# Fitting an antibody to a hydrophobic, acidic site on an acyl carrier protein

A surface that mixes oily side chains with acidic and polar ones poses a chemical problem. Covering the oily parts is favorable, but every polar group buried along with them loses its water and needs another partner. Here that surface belongs to an acyl carrier protein from a Betaproteobacteria bacterium, and the binder is an antibody Fv with a heavy chain (HC) and a light chain (LC).

Target sequence: MRIDADLPDLAVYDEIITIFVERLNVTVPSLDADLLASGVLDSLALVELLVQLEGRYGIQIALETLDFDDFRSVAAIAAFIARERANGAKVQPLQ

Starting antibody: VH: QVQLVQSGAEVKKPGASVKVSCKASGYTFNSYLSVWVRQAPGQGLEWMGDLLVVVELTFYSENFKGRVTMTRDTSTSTVYMELSSLRSEDTAVYYCARLNTETRSLYHWGQGTLVTVSS VL: DIQMTQSPSSLSASVGDRVTITCQASQDISGELSWYQQKPGKAPKLLIYYADNLADGVPSRFSGSGSGQDYTLTISSLQPEDFATYYCLQSKSGPRTFGQGTKLEIK

Here is the predicted structure of the unmutated complex.
């Protein structure tokens, strides 16, 4: 079976779930569960998640331009990571 | 040199709303988390909610959800907390604070705003 | 939600005494606990972050310890200015929850 280069790798799902379990100390109910509305991602958890994703996948995440729908579920996060890795990184405003 | 300066004391009637301001200076206003905590007379500290200032994303306590709104005005480096449908048990000192995400602690606090709800 | 149970609710001690205050979390918070001092009419002031790190400008007689669910604030030699109410706060997960406070009175 071949996995399309634009689709998230199954290992990425497991890696994201591991971040939630080990770093955020929460269990994810399902890949599509709404993490913001359910309260699984609170303010600190969200900031910690972004730090963990930047470090693990070598991407830069600009809070000012971030679409929070990309972080509403594990599936959305995986798709976001796949897009960022294909694009090399988001362009950030100069300081 | 970080300072959080809150608006002055307020007296309100039941059913009214109050909007408390918190003006920040001495740091980048858009960084991270504004936190609101209240303290009823003789009582402990109660978390009300967080505001991720840069994008105005809010996380409210279930105890206040539906009655609390947190907003920001970047041009004046000010965050606001508005509490509606006031009751006498909302009489409290309301604090704004800034959360440091590396230490996960409330390093800077405003001076507090007394809100009194009485008929 | 993580409940924080603080003990004792109040205590009296003399200048020079060693004082301990405890917080117990309803689940493991992995050291994500901070301690605050509040004097009457004032905002809380951070003493200890991440269970055992002394905040800038806080006297070395204050120390924190603990892990998992059980955390302790210690004042090694009580001073007159330490008369205050003390609170713990967990920041492991939302909602943020404070202990109910410990009022420290000087005999």
């Amino acid at each position: 079976m071949r996995i399309d280069a634009d689709l998230p790798d199954l290992a990425v799902y497991d890696e994201i779930i591991t971040i939630f379990v080990e770093r955020l100390n929460v269990t994810v109910p399902s890949l599509d569960a709404d993490l913001l509305a359910s309260g699984v991602l609170d303010s600190l958890a969200l900031v910690e998640l972004l730090v963990q994703l930047e470090g693990r996948y070598g991407i830069q995440i600009a809070l000012e331009t971030l679409d929070f729908d990309d972080f509403r579920s594990v599936a959305a996060i995986a798709a976001f990571i796949a897009r960022e890795r294909a694009n090399g990184a988001k362009v950030q405003p100069l300081q | 040199q970080v300072q959080l300066v809150q608006s002055g004391a307020e007296v309100k009637k039941p059913g009214a709303s109050v909007k408390v301001s918190c003006k920040a200076s001495g740091y980048t206003f858009n960084s991270y988390l504004s936190v609101w905590v209240r303290q009823a007379p003789g009582q402990g500290l109660e978390w009300m909610g967080d505001l991720l200032v840069v994008v105005e994303l809010t996380f409210y306590s279930e105890n206040f959800k539906g009655r609390v709104t947190m907003t920001r005005d970047t041009s004046t480096s000010t965050v606001y907390m508005e509490l509606s449908s006031l009751r006498s048990e909302d009489t409290a000192v309301y604090y704004c604070a800034r959360l440091n995400t590396e230490t996960r602690s409330l390093y800077h606090w405003g001076q507090g705003t007394l809100v009194t709800v009485s008929s | 939600d993580i409940q924080m149970t603080q003990s004792p609710s109040s205590l009296s001690a003399s200048v020079g005494d060693r004082v301990t205050i405890t917080c117990q979390a309803s689940q493991d918070i992995s050291g994500e606990l901070s301690w605050y001092q509040q004097k009457p009419g004032k905002a809380p002031k951070l003493l200890i972050y991440y269970a055992d790190n002394l905040a800038d400008g806080v006297p070395s007689r204050f120390s924190g310890s603990g892990s998992g669910q059980d955390y302790t604030l210690t004042i090694s030699s009580l001073q007159p200015e330490d008369f205050a109410t003390y609170y713990c706060l967990q920041s492991k997960s939302g909602p943020r929850t404070f202990g109910q406070g410990t009022k420290l009175e000087i005999k």

All structures and binding effects described here are computed, and none has been measured. Each mutant is made from, and compared with, the parent sequence, meaning the best design up to that point. Residues are numbered sequentially along each chain, not by an antibody scheme, and those without an HC or LC label belong to the target.

## CDR-L3 and the heavy chain loops

The starting antibody has no reliable predicted placement on the target. The first mutant combines HC valine 54 to arginine, in CDR-H2, with LC lysine 92 to glutamine and LC glycine 94 to asparagine, in CDR-L3. Computed binding goes down. The placement remains uncertain, so no contact explains the loss.

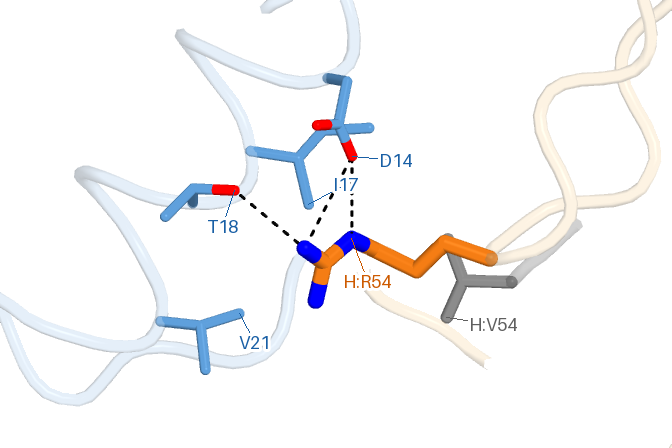
HC valine 54 to arginine near target Asp14, Ile17, Thr18 and Val21, with the old binder laid onto the new pose, the old side chain in gray, the new in orange and target residues in blue. Throughout, dashed lines are the polar contacts of just the one model drawn; only those that persist from model to model count as bonds in the text.

LC serine 91 to asparagine, in CDR-L3, is disfavored by the calculation. A small hydroxyl gives way to a larger polar amide, but neither complex is defined well enough to show what these groups meet.

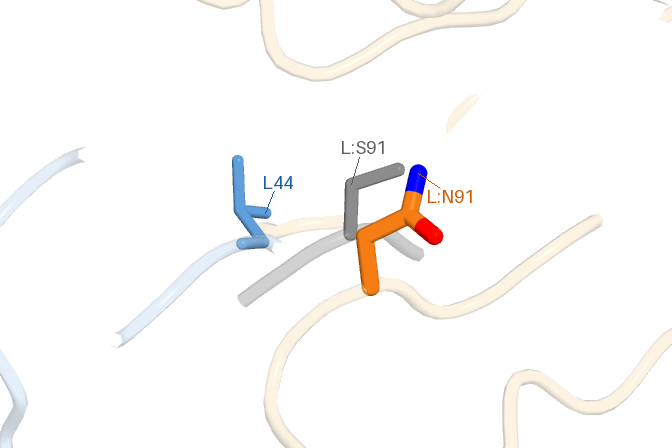
LC serine 91 to asparagine, with target Leu44.

For LC serine 91 to aspartate, the predicted effect is negative. An added carboxylate could be unwelcome near an acidic protein, although without a dependable pose this is conjecture.

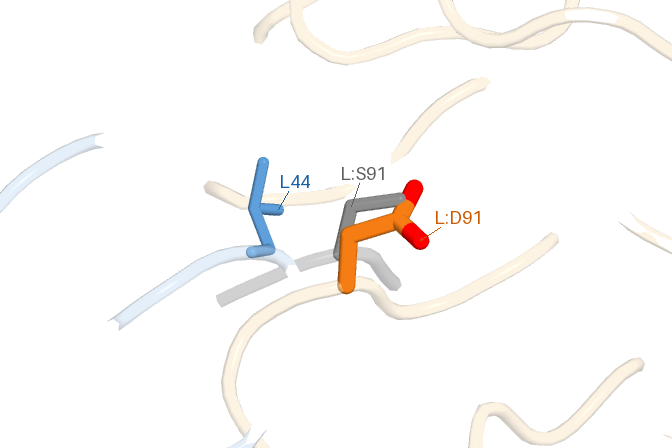
LC serine 91 to aspartate, with target Leu44.

Together, HC valine 55 to tryptophan, HC leucine 99 to asparagine and LC glycine 94 to proline are expected to reduce affinity. They add bulk to CDR-H2, polarity to CDR-H3 and rigidity to CDR-L3. The pose stays unresolved, and their effects cannot be separated.

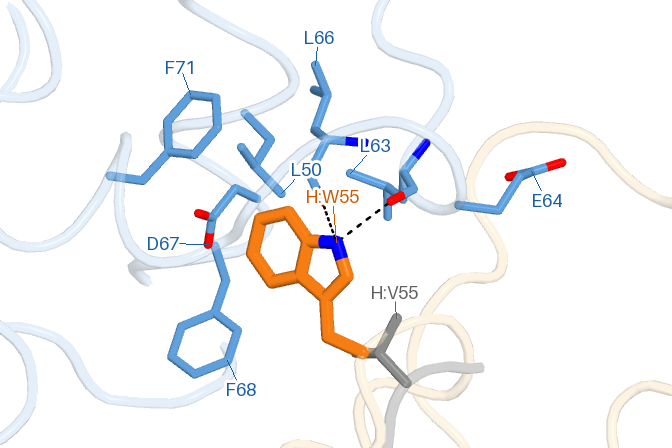
HC valine 55 to tryptophan, with target Leu50, Leu63, Leu66, Phe68 and Phe71 among the residues drawn.

With HC arginine 104 to histidine, in CDR-H3, computed binding drops. Histidine is shorter and mostly neutral, so lost reach or charge may matter, but there are no trustworthy contacts to confirm this.

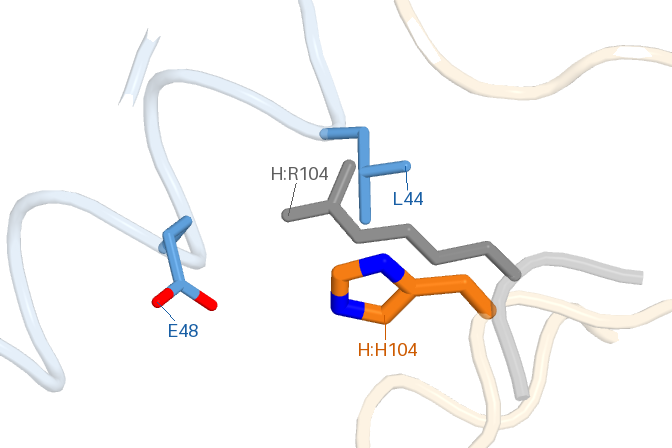
HC arginine 104 to histidine, with target Leu44 and Glu48.

The calculation disfavors HC aspartate 50 to asparagine, in CDR-H2. The mutation keeps the shape of the side chain and removes its charge. Once again the docking is too uncertain to supply a reason, and the starting antibody remains the parent sequence.

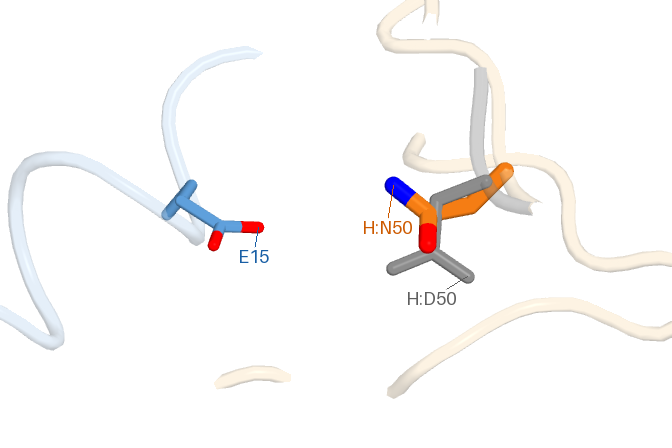
HC aspartate 50 to asparagine near target Glu15, with the old binder laid onto the new pose.

LC serine 91 to threonine is expected to enhance affinity. The antibody now has a defined pose, in which LC Thr91 just grazes target Leu44. Threonine keeps the hydroxyl and adds a methyl group, which plausibly suits a leucine neighbor better than asparagine or aspartate does, though so light a contact may not be the whole explanation. This mutant becomes the parent sequence.

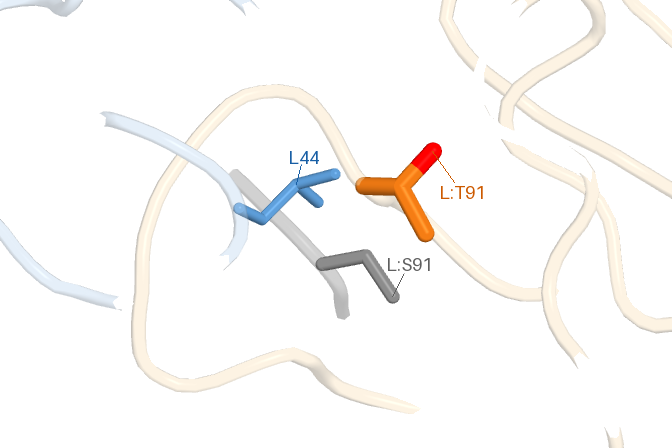
LC serine 91 to threonine, with target Leu44.

## Around target Asp42 and Ser43

The next mutant carries HC aspartate 50 to asparagine, HC leucine 57 to phenylalanine and LC arginine 96 to glycine. Computed binding falls sharply. In the parent sequence, HC Asp50 hydrogen bonds to target Ser43, and HC Leu57 in CDR-H2 rests against Ser43, Leu46 and Phe68. LC Arg96 in CDR-L3 forms a salt bridge with Asp42 while lying against Leu44. The mutant alters all these positions at once and loses the defined pose.

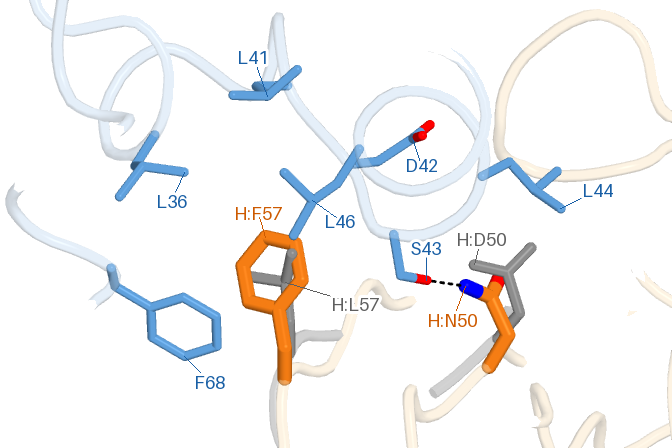
HC leucine 57 to phenylalanine and HC aspartate 50 to asparagine, with target residues including Asp42, Ser43, Leu46 and Phe68.

HC phenylalanine 59 to isoleucine, in CDR-H2, has a strongly negative predicted effect. The parent's ring lies against target Asp42, whereas the mutant cannot be placed reliably. Both side chains are hydrophobic, which suggests that the ring's size or flat shape is what counts.

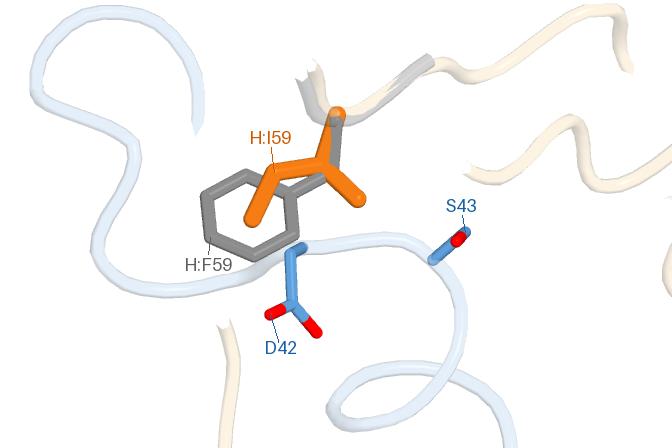
HC phenylalanine 59 to isoleucine, with target Asp42 and Ser43.

HC aspartate 50 to asparagine, now made alone in this parent sequence, is heavily disfavored by the calculation. The pose that held its hydrogen bond to target Ser43 is no longer secure. A carboxylate generally accepts a hydrogen bond more strongly than an amide does, a likely reason why such a similar shape is no substitute.

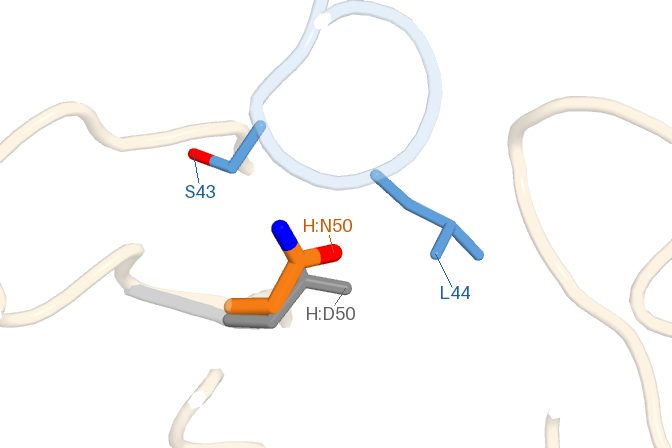
HC aspartate 50 to asparagine, with target Ser43 and Leu44.

Combining HC leucine 33 to valine, LC serine 93 to tyrosine and LC glycine 94 to valine is expected to reduce affinity greatly. HC Leu33, in CDR-H1, covers target Ser43 and Leu44 in the parent sequence, while LC Ser93 only brushes Leu24 and Asn25, and LC Gly94 skims Asp42. The mutant has no settled placement. Shortening the leucine or crowding CDR-L3 could each be responsible.

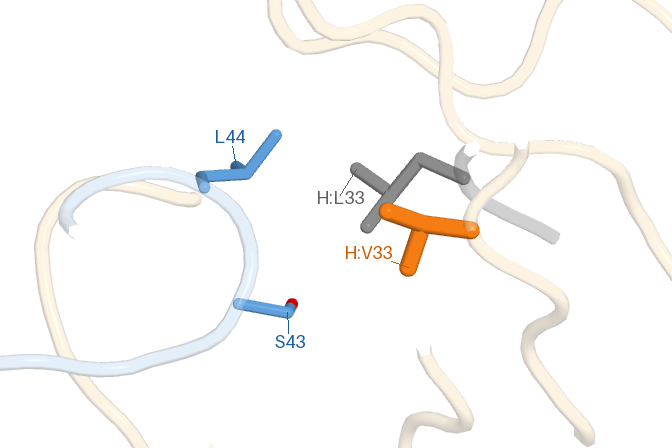
HC leucine 33 to valine, with target Ser43 and Leu44.

With HC leucine 57 to tryptophan, HC phenylalanine 59 to leucine and LC arginine 96 to lysine, computed binding goes down steeply. The original side chains meet target Asp42, Ser43, Leu44, Leu46 and Phe68, and their replacements yield no reliable pose. No one mutation can be blamed, but keeping the same broad classes, hydrophobic and basic, evidently does not guarantee a fit.

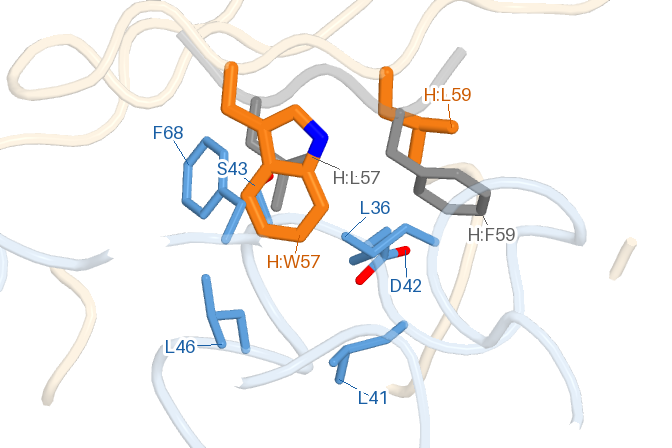
HC leucine 57 to tryptophan and HC phenylalanine 59 to leucine, with target residues including Leu36, Asp42, Ser43, Leu46 and Phe68.

## The face around target Val47 and Phe68

Another mutant joins HC tyrosine 32 to leucine, HC leucine 52 to valine and HC valine 55 to phenylalanine. The predicted effect is large and positive. Where HC Val55 reaches only target Phe68, HC Phe55 nestles among Leu46, Leu50, Leu66, Asp67, Phe68 and Phe71. Nearby in CDR-H2, HC Leu52 touches Val47 and Leu63, while the shorter HC Val52 sits against Ser43, Leu46 and Val47. At HC position 32, in CDR-H1, neither residue makes a steady contact.

The pose also shifts. HC Leu33 gains contact with Val47, HC Asp50 presses against Ser43 and HC Phe59 reaches Leu36. Meanwhile HC Val54 leaves Glu64, and HC Leu57 leaves Ser43 and Leu46.

A reasonable inference is that the new ring fills a mostly hydrophobic hollow while the smaller valine lets the loop settle. None of the mutations is tested alone, however, and the earlier mutant with tryptophan at HC position 55 cautions that an aromatic ring need not help in every setting. All three are carried into the new parent sequence.

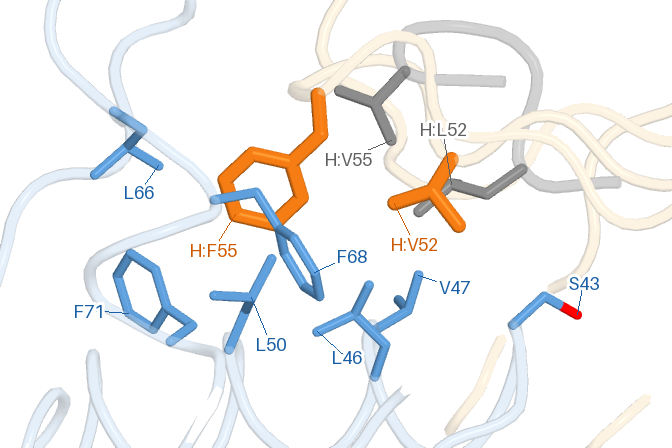
HC valine 55 to phenylalanine and HC leucine 52 to valine, with target Ser43, Leu46, Val47, Leu50, Leu66, Phe68 and Phe71.

## Where CDR-H1 and CDR-L3 meet the target

LC glycine 94 to isoleucine leaves computed binding about the same. Isoleucine makes fuller contact with target Asp42 than glycine does, but hydrocarbon against a charged residue probably offers little reward. The parent sequence keeps its glycine.

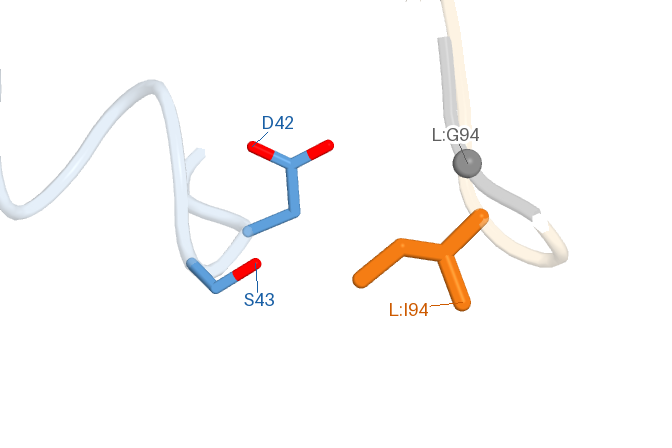
LC glycine 94 to isoleucine, with target Asp42 and Ser43.

HC leucine 33 to isoleucine is disfavored by the calculation. Both isomers touch target Ser43, Leu44 and Val47, and LC Arg96 even regains a salt bridge with Asp42 that the current parent sequence lacks. The contacts do not explain the loss, though branching nearer the backbone may fit less comfortably.

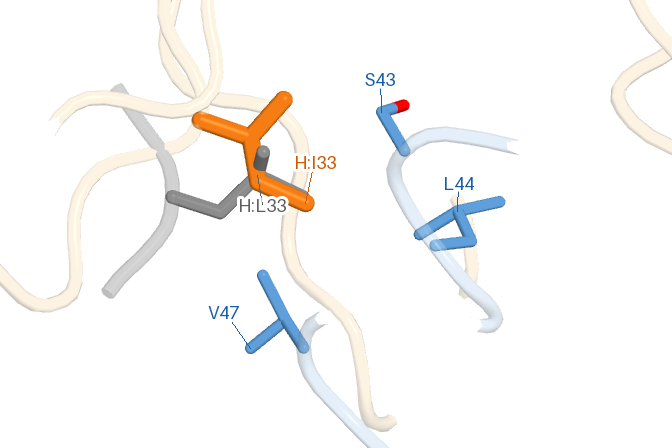
HC leucine 33 to isoleucine, with target Ser43, Leu44 and Val47.

For HC leucine 33 to glutamine, the predicted effect is strongly negative. The antibody no longer has a dependable pose. In leucine's place, a polar amide would face target Leu44 and Val47, presumably giving up water with little in return.

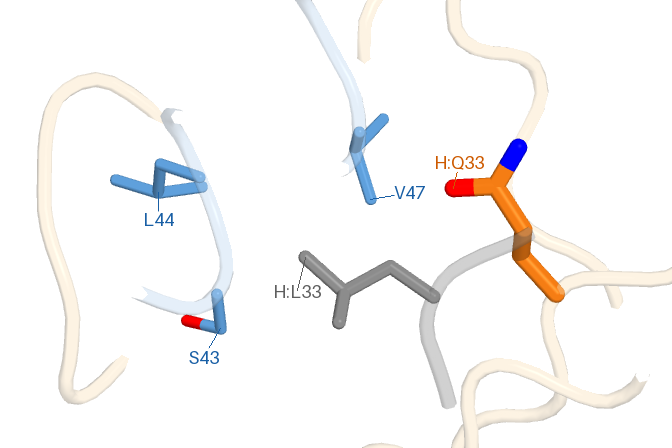
HC leucine 33 to glutamine, with target Ser43, Leu44 and Val47.

A mutant with HC leucine 33 to methionine, LC glycine 94 to proline and LC arginine 96 to tyrosine is expected to reduce affinity. HC Met33 keeps leucine's partners, and LC Pro94 leans on target Asp42. LC Tyr96 stays against Leu44 but lacks the hydrogen bond that the arginine now makes to Ser43. HC Asp50 also loses its close packing with Ser43. Disturbance around that serine may contribute, but the cost cannot be assigned to one mutation.

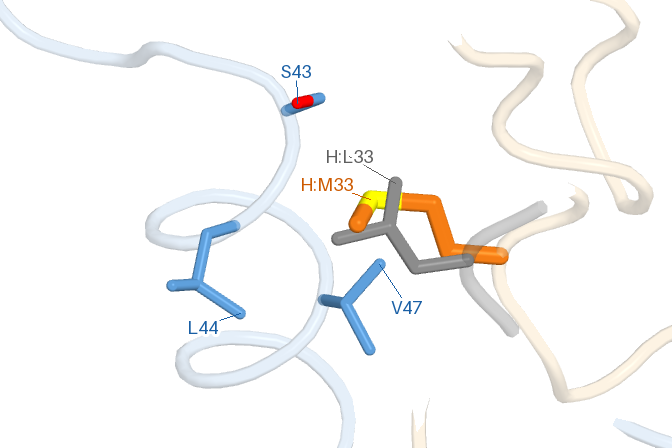
HC leucine 33 to methionine, with target Ser43, Leu44 and Val47.

With LC arginine 96 to methionine, computed binding goes up. Methionine also gives up the hydrogen bond to target Ser43 and stays against Leu44, so that bond appears dispensable. Around it, LC Thr91 closes in on Leu44, HC Arg104 gains a hydrogen bond to the Leu44 backbone, HC Thr101 moves from Leu44 to Val51, and HC Leu33 releases Leu44.

A flexible, uncharged chain may suit this leucine and allow the neighboring residues to repack. Glycine, lysine and tyrosine appear at this position only alongside other mutations, so their individual effects are unknown. The methionine is kept.

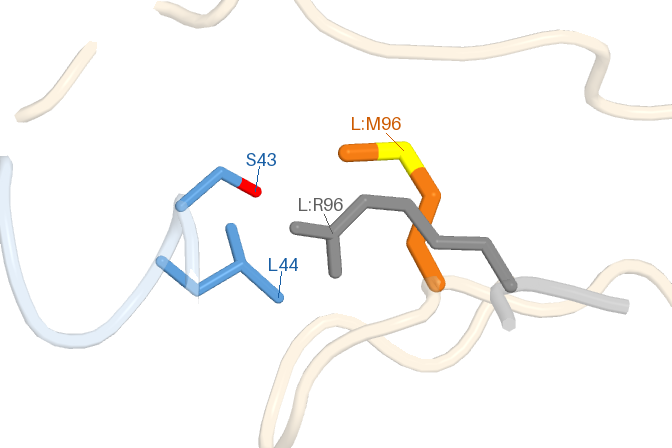
LC arginine 96 to methionine, with target Ser43 and Leu44.

## The interface as a whole

The best design carries HC tyrosine 32 to leucine, HC leucine 52 to valine, HC valine 55 to phenylalanine, LC serine 91 to threonine and LC arginine 96 to methionine. Its predicted binding is far better than that of the starting antibody, and its interface is modelled with confidence.

Final sequence: VH: QVQLVQSGAEVKKPGASVKVSCKASGYTFNSLLSVWVRQAPGQGLEWMGDLVVVFELTFYSENFKGRVTMTRDTSTSTVYMELSSLRSEDTAVYYCARLNTETRSLYHWGQGTLVTVSS VL: DIQMTQSPSSLSASVGDRVTITCQASQDISGELSWYQQKPGKAPKLLIYYADNLADGVPSRFSGSGSGQDYTLTISSLQPEDFATYYCLQTKSGPMTFGQGTKLEIK

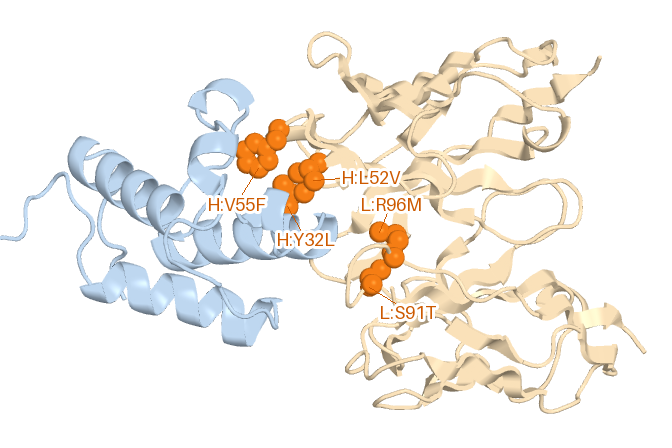
The whole final complex, with the target in pale blue, the binder in pale orange and the side chains that differ from the start as orange spheres.

On the target's hydrophobic face, the predictions favor phenylalanine at HC position 55, set among Leu46, Leu50, Leu66, Phe68 and Phe71. It comes with a compact HC Val52 and with HC Leu32, both of which touch Val47 in the final model. HC Val54 extends the nonpolar cover to Leu63 and Leu66, and HC Leu57 extends it to Leu36 and Phe68.

Around target Asp42 and Ser43, the predicted preferences are narrow: a carboxylate at HC position 50 to hydrogen bond with the serine, a phenylalanine ring at HC position 59, and leucine at HC position 33, spanning Ser43 and Val47. LC Gly94 makes a backbone hydrogen bond to Asp42, and adding a side chain there brings no predicted gain. For target Leu44, the favored surroundings are largely nonpolar, formed by LC Thr91, LC Met96 and HC Leu99, with HC Arg104 reaching its backbone.

The calculations argue against neutralizing HC Asp50, replacing the HC Phe59 ring with an aliphatic chain, making HC position 33 polar or beta-branched, and, in the less certain starting model, putting asparagine or aspartate at LC position 91 or histidine at HC position 104. Overall they favor closely fitted hydrophobic side chains around a few well-placed hydrogen bonds.